Q: A lone aspartate sits on a strand, beside helices rich in basic and hydrophobic side chains. What does this site on holo-[acyl-carrier-protein] synthase from Carboxydothermus want from a nanobody?

The target is: MYSSGIDIVDVLRIKKLHERFGERFLHKIYTKGELEYAFSTKEPYLRLAARFAAKEAAAKALGTGIGKVNFKDIEVVLGTDGPELIFHGYAAKIFQEKGFTGKSLSLSHEKKVAVAICVMWRD

The starting nanobody is: QVQLVESGGGLVQAGDSLRLSCAASGRVFNSGDLGWFRQAPGKERERVASIYPTIDLSDYADSVKGRFTISRDNAKRTLYLQMNTLKPEDTAVYYCAAKRYRGPAYWGQGTQVTVSS

The predicted pose of the binder on its target:
Amino acid sequence: MYSSGIDIVDVLRIKKLHERFGERFLHKIYTKGELEYAFSTKEPYLRLAARFAAKEAAAKALGTGIGKVNFKDIEVVLGTDGPELIFHGYAAKIFQEKGFTGKSLSLSHEKKVAVAICVMWRD
Amino acid sequence: QVQLVESGGGLVQAGDSLRLSCAASGRVFNSGDLGWFRQAPGKERERVASIYPTIDLSDYADSVKGRFTISRDNAKRTLYLQMNTLKPEDTAVYYCAAKRYRGPAYWGQGTQVTVSS
């Protein structure tokens, strides 16, 4: 038994949201670690868009969407084999309540868009 | 279907309230950031309020902050502007807009709000 979510994010949308809302946008959506990673390069908006897409994709796979699950409840970290998800708060609760035993994240991006897919499973 | 239709305008007295509505097609309602703009005679169109639903943030022009509230009803695909404590300076044609990040914005035809002193 598995569940999946996919999301596509326009990098320009993320750039415009940052320009519009500044720190309010960044601190509502991203963890400190995600911001440190994104802004360690000259092109932070690809990284920010990928994390946004990952959070949306994971929320879809959980079956909730973003709402009760906050953006920060879904954190993207870099593992040894690429990006991984860490769930906090309500996202962690729902993941456990649904009996999921594993999860996987894959990210891809081009100059204009980022794509994320999240797959979750239970036996 | 790319349509935005405003309603709820009219003539009111200073201090009154009005609520504007904007009916949108599903494609337009979900295509980008939603907002209200206004244009008084002889002036440039100015932003009044915007809502960014995926991130749950709203923004207001300084001249309306604390008096106007933007909101939406996803089931009805309707955007609202609650306008309280109206002033003669709020007299304008009010437009609903869906601003896309790529391509042209969608605009309604506008609804007149007139506030008499």
């Amino acid at each position: 038994m598995y569940s999946s979510g996919i999301d596509i994010v326009d990098v320009l949308r993320i750039k415009k949201l940052h320009e519009r809302f500044g720190e309010r946008f960044l601190h509502k959506i991203y963890t400190k670690g995600e911001l440190e990673y994104a802004f360690s390069t000259k092109e932070p908006y690809l990284r920010l868009a990928a994390r946004f897409a990952a959070k949306e994709a994971a929320a879809k796979a959980l079956g909730t969407g973003i709402g009760k699950v906050n953006f920060k409840d879904i954190e993207v970290v870099l593992g040894t084999d690429g990006p991984e998800l860490i769930f906090h708060g309500y996202a962690a609760k729902i993941f456990q309540e649904k009996g999921f035993t594993g999860k996987s994240l894959s990210l891809s991006h081009e100059k204009k868009v980022a794509v994320a897919i999240c797959v979750m499973w239970r036996d | 279907q790319v349509q935005l239709v405003e309603s709820g305008g009219g003539l009111v007295q200073a201090g009154d309230s009005l609520r504007l509505s904007c009916a949108a097609s599903g494609r337009v309602f979900n295509s980008g950031d939603l907002g209200w703009f206004r244009q008084a005679p002889g002036k440039e169109r100015e932003r009044v309020a915007s809502i960014y639903p995926t991130i749950d943030l709203s923004d207001y022009a300084d001249s309306v902050k604390g008096r106007f509230t933007i909101s939406r009803d996803n089931a009805k695909r309707t955007l609202y502007l609650q306008m309280n404590t109206l002033k003669p300076e709020d007299t304008a044609v009010y437009y609903c807009a869906a601003k896309r990040y790529r391509g042209p914005a969608y605009w309604g035809q506008g609804t007149q709000v007139t506030v008499s002193s």

A: We can follow the mutations, bearing in mind that every structure and binding change here is computed rather than measured. Numbering runs sequentially along each chain, with no antibody scheme.

Q: The first candidate combines S31T in CDR1 with Y101F in CDR3. The starting design has no reliable pose, so its contacts are unknown. Is affinity likely to rise or fall?

A: It is predicted to rise, and this becomes the working design. Phe101 lies against the target's Asp10, Leu12, Arg13 and Lys16, while Thr31 makes no lasting contact. A plain ring may suit the leucine and the carbon stems of the basic residues, though neither mutation is isolated.

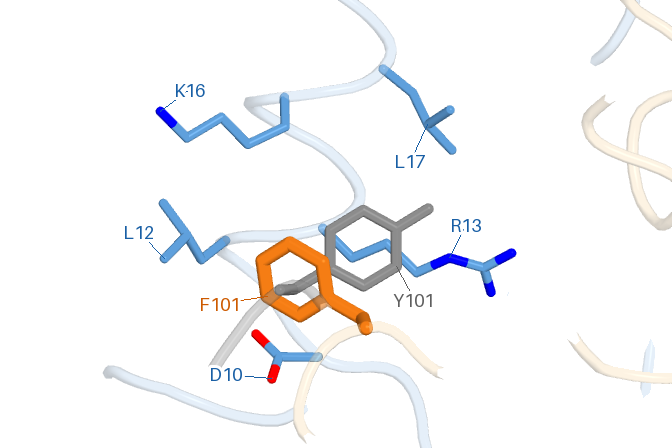
Y101F, with the old side chain gray and the new one orange, beside target Asp10, Leu12, Arg13 and Lys16 in blue. The close-ups each come from a single predicted structure, whose polar contacts are dashed; the text goes by what most predictions agree on, which may be fewer bonds.

Q: What is the verdict on L57I with F101R? Besides replacing that ring, it alters CDR2's Leu57, which rests on target Phe21, Arg24, Phe25 and Lys28.

A: Very unfavourable: predicted binding drops sharply, and no dependable pose emerges. Arginine may be repelled by the basic surface, or isoleucine may fit poorly. Neither is kept.

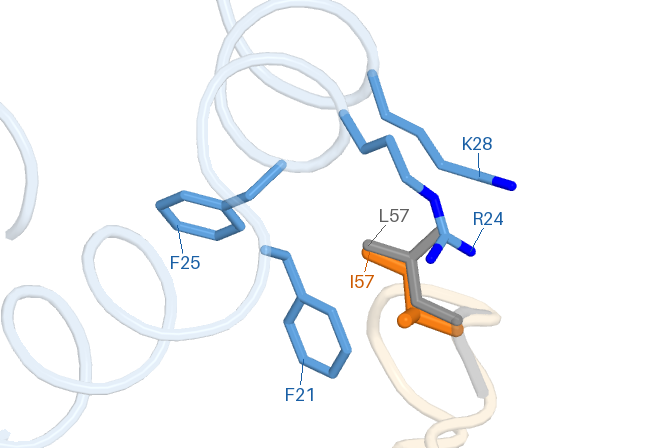
L57I beside target Phe21, Arg24, Phe25 and Lys28.

Q: Is a candidate with D56G and R102G a poorer binder? Asp56 has a salt bridge and a backbone hydrogen bond to target Lys28, and Arg102 packs and pairs with target Asp10.

A: Yes, it is predicted to be poorer, and its placement is uncertain. Losing the charge pairs or loosening the loops with glycine could explain that. The working design stands.

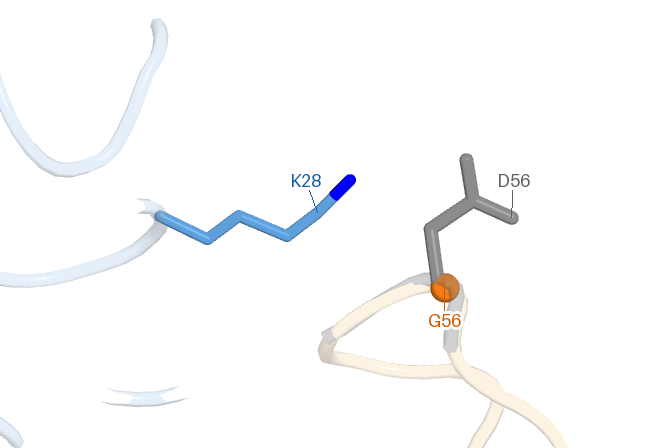
D56G beside target Lys28.

Q: Should I expect I55V to leave binding intact? Ile55, in CDR2, touches target Leu17, Phe21, Phe25, Ile29 and Phe52, with a backbone hydrogen bond to Lys28.

A: Expect a change for the better, and Val55 is carried forward. It keeps all those contacts except Phe21. The smaller branched side chain may sit more comfortably in this hydrophobic patch.

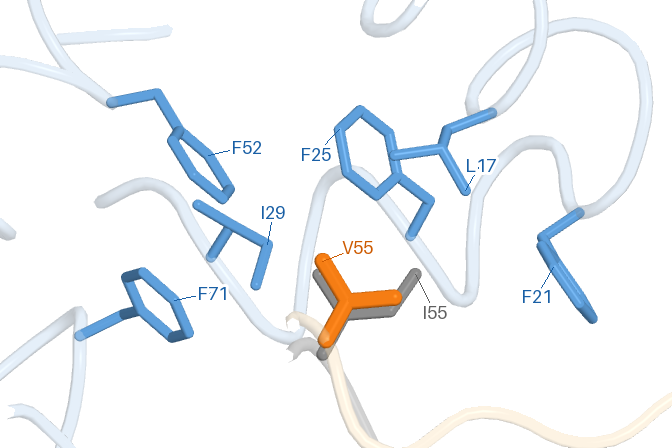
I55V among target Leu17, Phe21, Phe25, Ile29 and Phe52.

Q: Would N30D with T54I bind more weakly or more strongly? Asn30 has no stable partner, and Thr54 hydrogen-bonds to target Arg13.

A: More strongly, by prediction, so both stay. Asp30 also lacks a partner, while Ile54 trades the hydrogen bond for packing against target Arg13 and Phe52. Added nonpolar contact is a plausible reason, though extra negative charge near a basic site could also help.

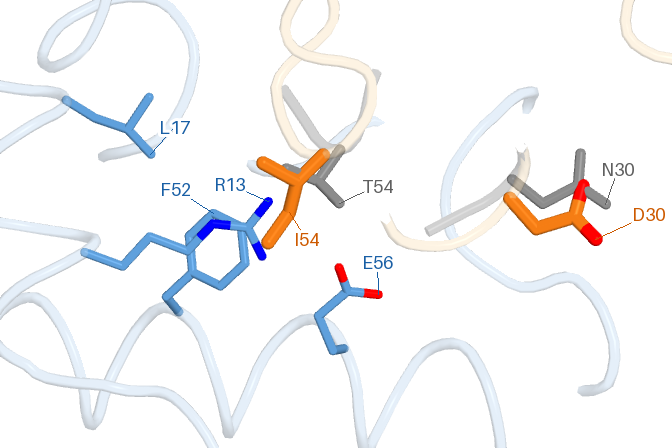
T54I and N30D, with target Arg13, Leu17, Phe52 and Glu56.

Q: Would Y52E make binding worse or better? The binder's Tyr52 leans on target Leu17, Arg20 and Phe21, and hydrogen-bonds to Arg20.

A: Neither, in the model, so Tyr52 stays. Glu52 still touches Leu17 and Phe21 and forms a salt bridge with target Arg13. Binder Asp33 switches from Arg13 to Arg20, which binder Ser50 also engages, but Ile54 and Arg102 lose some packing. The gains and losses may cancel.

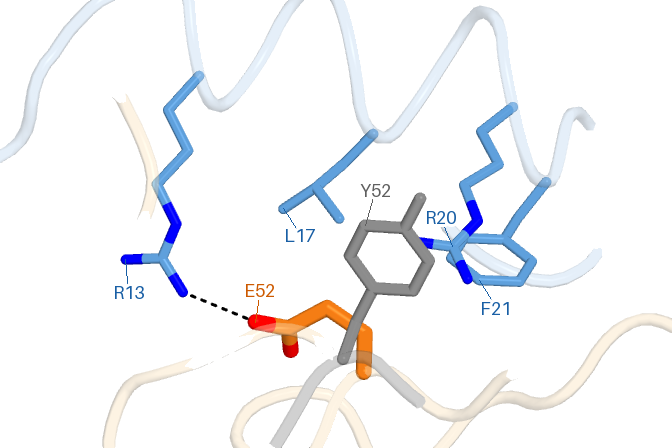
Y52E beside target Arg13, Leu17, Arg20 and Phe21.

Q: Is I54T with S58T likely to gain or lose affinity? Ile54 contacts target Arg13 and Phe52, while Ser58 only grazes Phe21 and Arg24.

A: A loss is predicted, and both are dropped. Thr54 hydrogen-bonds to Arg13 and Thr58 makes a backbone hydrogen bond to Arg24, while binder Arg102 loses its packing on Asp10. This fits a preference for isoleucine at 54, although S58T may share the blame.

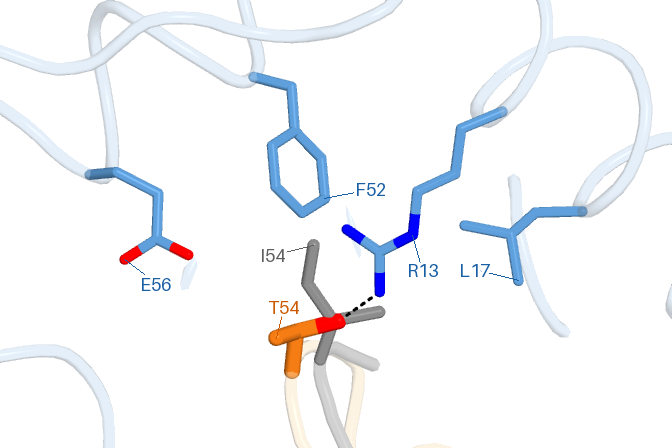
I54T beside target Arg13, Leu17, Phe52 and Glu56.

Q: How would you judge D33Y with L57Y? Asp33 pairs with target Arg13, and Leu57 sits against Phe21, Arg24, Phe25 and Lys28.

A: Strongly unfavourable for predicted binding, so neither is adopted. Without a trustworthy pose, a lost salt bridge and crowding by the larger rings are only guesses at the cause.

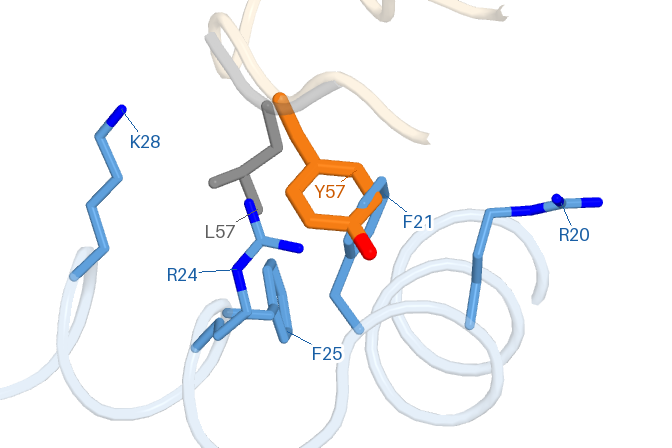
L57Y laid onto the earlier design's pose, beside target Phe21, Arg24, Phe25 and Lys28.

Q: Does V55P give a poorer binder? Val55 nestles among target Leu17, Phe25, Ile29 and Phe52.

A: Yes, far poorer in the prediction, and valine stays. Pro55 keeps the backbone bond to target Lys28 but misses Phe52. Binder Ser50 and Ile54 gain hydrogen bonds, yet Asp33's salt bridge, Tyr52's hydrogen bond and Ile54's packing on Arg13 disappear. Proline's rigid backbone probably distorts the loop.

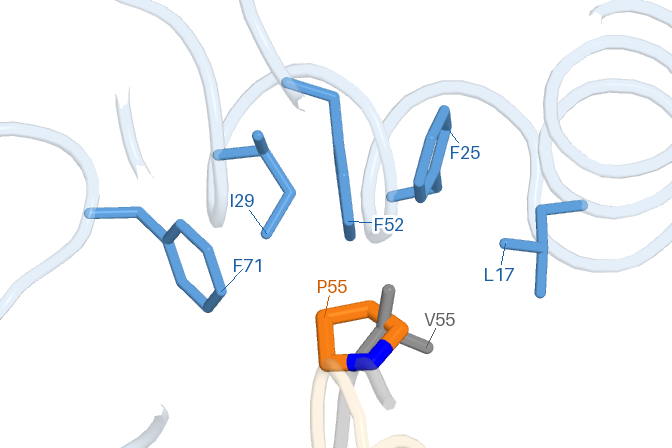
V55P among target Leu17, Phe25, Ile29, Phe52 and Phe71.

Q: Will F101E preserve binding or change it? Phe101 covers target Asp10, Leu12, Arg13 and Lys16.

A: Expect a change much for the worse, so it is set aside. Glu101 pairs with Arg13, but leaves Leu12 and Lys16 and brings its negative charge close to Asp10. Binder Ile54, Val55 and Arg102 also lose contacts. Repulsion and lost packing seem to outweigh the new salt bridge.

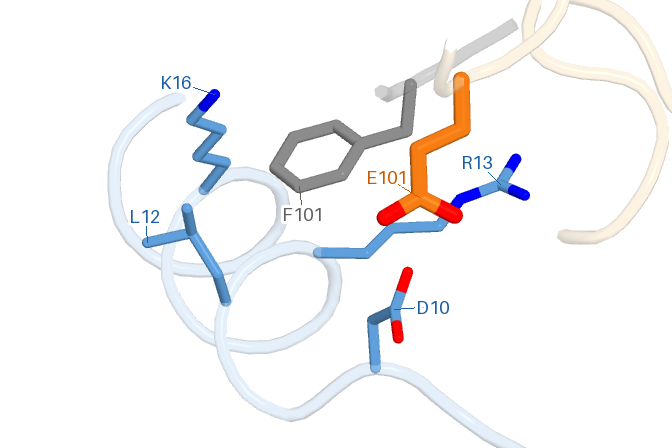
F101E beside target Asp10, Leu12, Arg13 and Lys16.

Q: Would Y52F with R102Y be weaker or stronger? Tyr52 touches target Leu17 and Phe21 and bonds to Arg20, while Arg102 pairs with Asp10.

A: Much weaker, as modelled, and neither is kept. The pose shifts: binder Phe52 meets target Leu17, Phe21, Phe25 and Phe52, and Tyr102 moves to target Ile8 and Val113. Binder Phe101 gains contacts, but Val55 loses Leu17 and its bond to Lys28. The original polar links may help hold the binder in register.

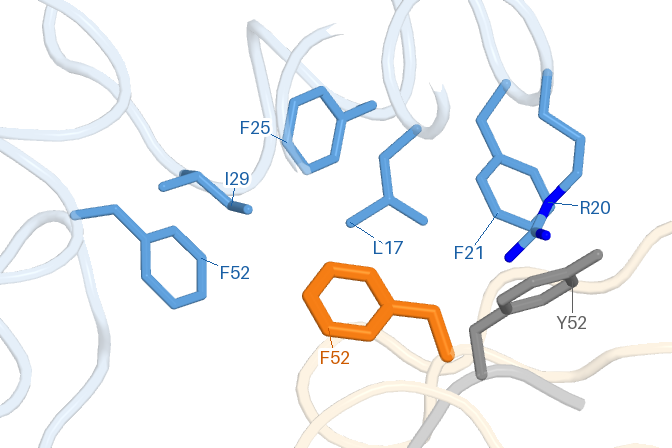
Y52F among target Leu17, Arg20, Phe21, Phe25 and Phe52.

Q: Suppose F101L replaces the ring that lies over target Asp10, Leu12, Arg13 and Lys16. Worse or better?

A: Predicted binding is far worse, so Phe101 remains. Leucine touches the same residues, and binder Arg102 loses its packing on Asp10. The contacts hardly explain so large a drop, though a flat ring may matter.

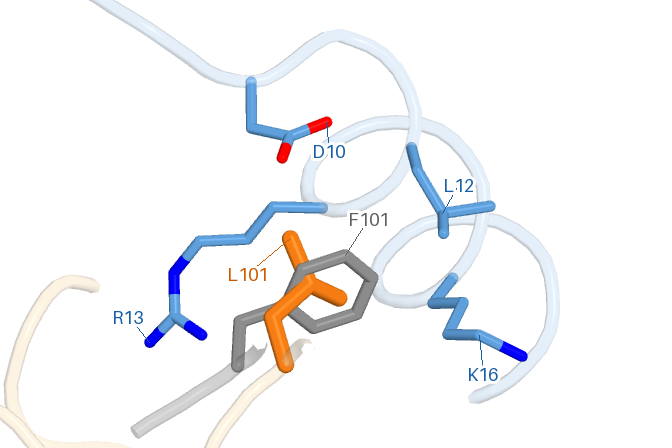
F101L beside target Asp10, Leu12, Arg13 and Lys16.

Q: F101Y with R102F alters both that ring and the arginine paired with target Asp10. Is affinity gained or lost?

A: A large loss is predicted, and the working design is unchanged. Tyr101 packs and hydrogen-bonds only with target Arg13, and Phe102 touches Asp10 without a salt bridge. Binder Val55 and Asp56 lose their backbone bonds to Lys28. Either the added hydroxyl or the missing charge could be responsible.

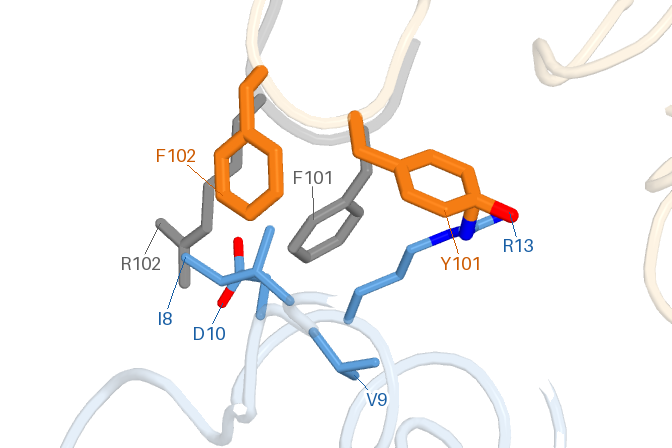
F101Y and R102F near target Ile8, Val9, Asp10 and Arg13, with the old binder laid onto the new pose.

Q: What is your verdict on D33E with D59M? Asp33 pairs with target Arg13, while Asp59 pairs with Arg20 and touches Phe21.

A: Very unfavourable: computed binding falls steeply, with no settled pose, so both aspartates stay. Methionine cannot form a salt bridge, and glutamate may be too long, but their effects cannot be separated.

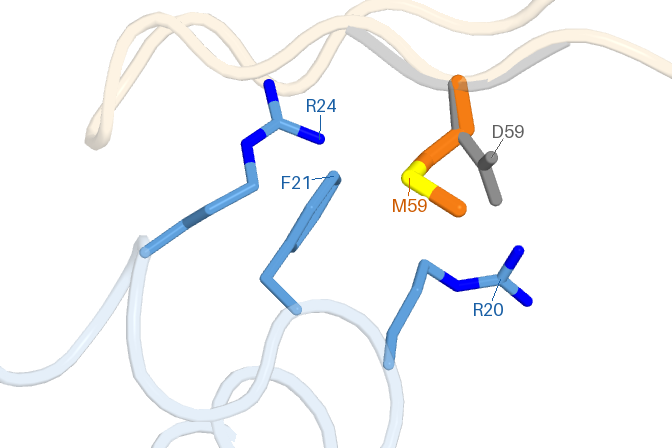
D59M laid onto the earlier design's pose, near target Arg20, Phe21 and Arg24.

Q: Is R102H alone a poorer binder? Again, the arginine's partner is target Asp10.

A: Yes, it is predicted to be far poorer, and arginine stays. His102 offers Asp10 a hydrogen bond in place of the salt bridge, and the backbone bonds from Val55 and Asp56 to target Lys28 vanish. Shorter and mostly neutral, histidine probably makes an inferior anchor.

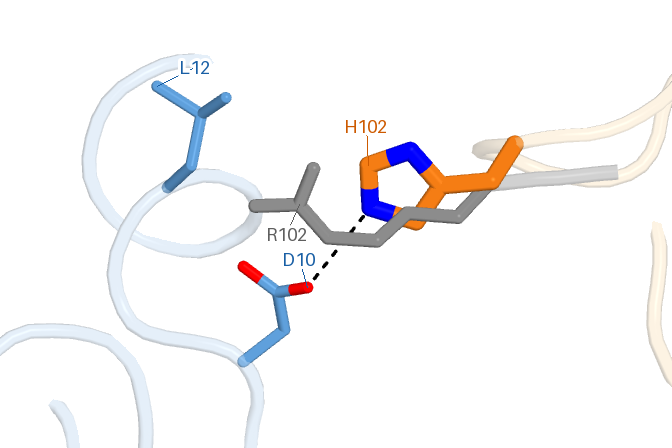
R102H beside target Asp10 and Leu12.

Q: Should F101W leave binding as it is, given Phe101's contacts with target Asp10, Leu12, Arg13 and Lys16?

A: Expect it to worsen greatly, so it is not taken up. Trp101 keeps those contacts and adds a hydrogen bond to Asp10, but binder Arg102 loses its packing there. The larger ring may displace its neighbour.

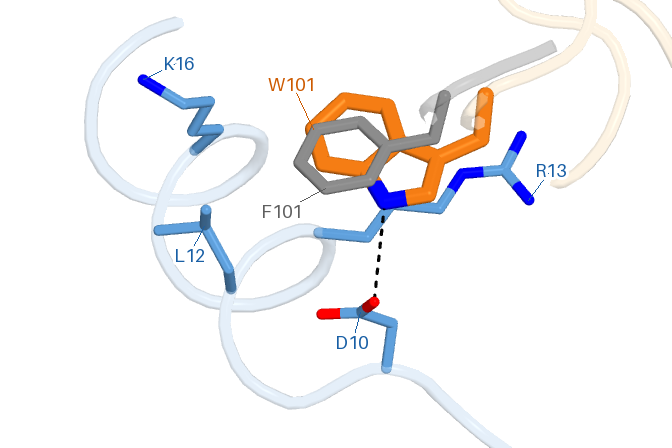
F101W beside target Asp10, Leu12, Arg13 and Lys16.

Q: Would P53A weaken or strengthen binding? Pro53, in CDR2, has no consistent contact with the target.

A: Strengthen it, according to the prediction, and Ala53 joins the working design. It has no steady contact either, but other binder residues rearrange. Thr31 and Tyr52 now hydrogen-bond to target Arg13, Tyr52 leaves Arg20, and Asp33 switches from Arg13 to Arg20. Removing proline may let the loop settle differently.

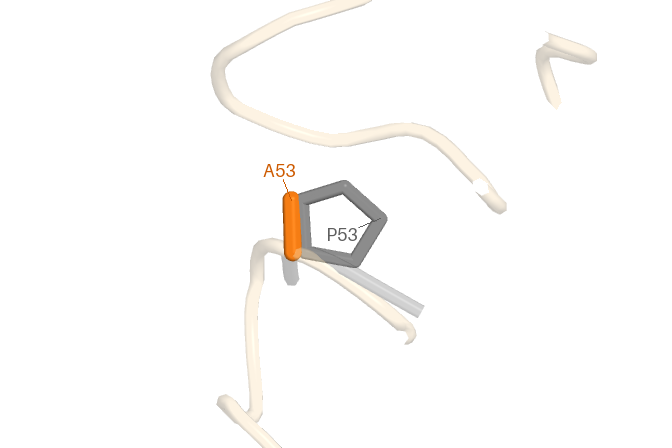
P53A, with no target residue close enough to be drawn.

Q: Would Y52E with R100E be worse or better? Tyr52 now bonds to target Arg13 and packs against it, Leu17 and Phe21. Arg100 has no regular partner.

A: Better in predicted binding, and both are kept. Glu52 forms salt bridges with Arg13 and Arg20 while still touching Leu17 and Phe21, and Glu100 makes no lasting contact. Since Y52E alone is about neutral in the Pro53 background, the gain may reflect the altered loop, a more negative binder facing a basic site, or both.

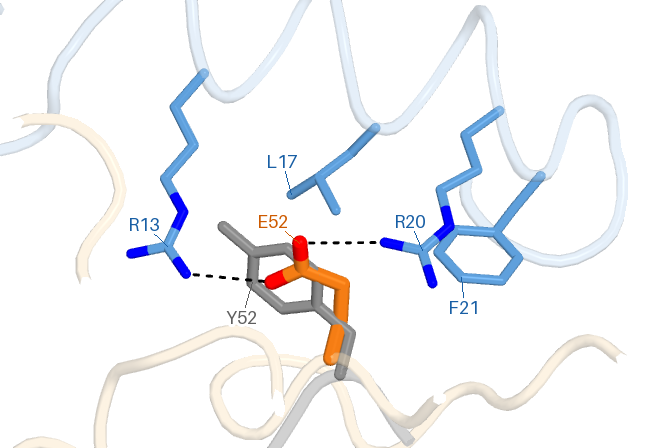
Y52E with target Arg13, Leu17, Arg20 and Phe21.

Q: Which design comes out best overall?

A: The one carrying N30D, S31T, Y52E, P53A, T54I, I55V, R100E and Y101F. It has a confidently modelled interface and is predicted to bind far better than the start.

Its sequence is: QVQLVESGGGLVQAGDSLRLSCAASGRVFDTGDLGWFRQAPGKERERVASIEAIVDLSDYADSVKGRFTISRDNAKRTLYLQMNTLKPEDTAVYYCAAKEFRGPAYWGQGTQVTVSS

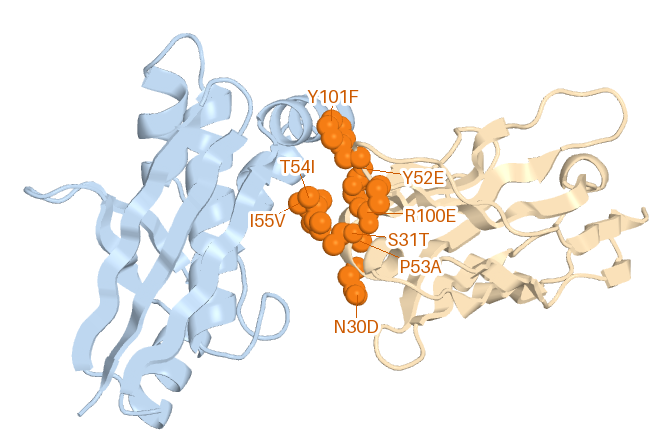
The whole final complex, with the target pale blue, the binder pale orange and side chains that differ from the start as orange spheres.

Q: So what does this target want from a binder?

A: The predictions favour a CDR2 with aliphatic side chains, Ile54, Val55 and Leu57, against the hydrophobic helical surface around target Phe25 and Phe52. They favour acids around that core: Glu52, Asp33 and Asp59 facing target Arg13 or Arg20, and Asp56 facing Lys28, which also bonds to the loop's backbone. In CDR3, they favour phenylalanine at 101 and arginine at 102 to pair with target Asp10.

They disfavour proline at binder positions 53 and 55, a smaller, larger or charged replacement for Phe101, and loss of the positive charge at 102. Changes at 33, 56, 57 and 59 also look risky, though that evidence comes only from paired mutations. A new hydrogen bond or salt bridge is no guarantee of better predicted binding when it costs contacts elsewhere.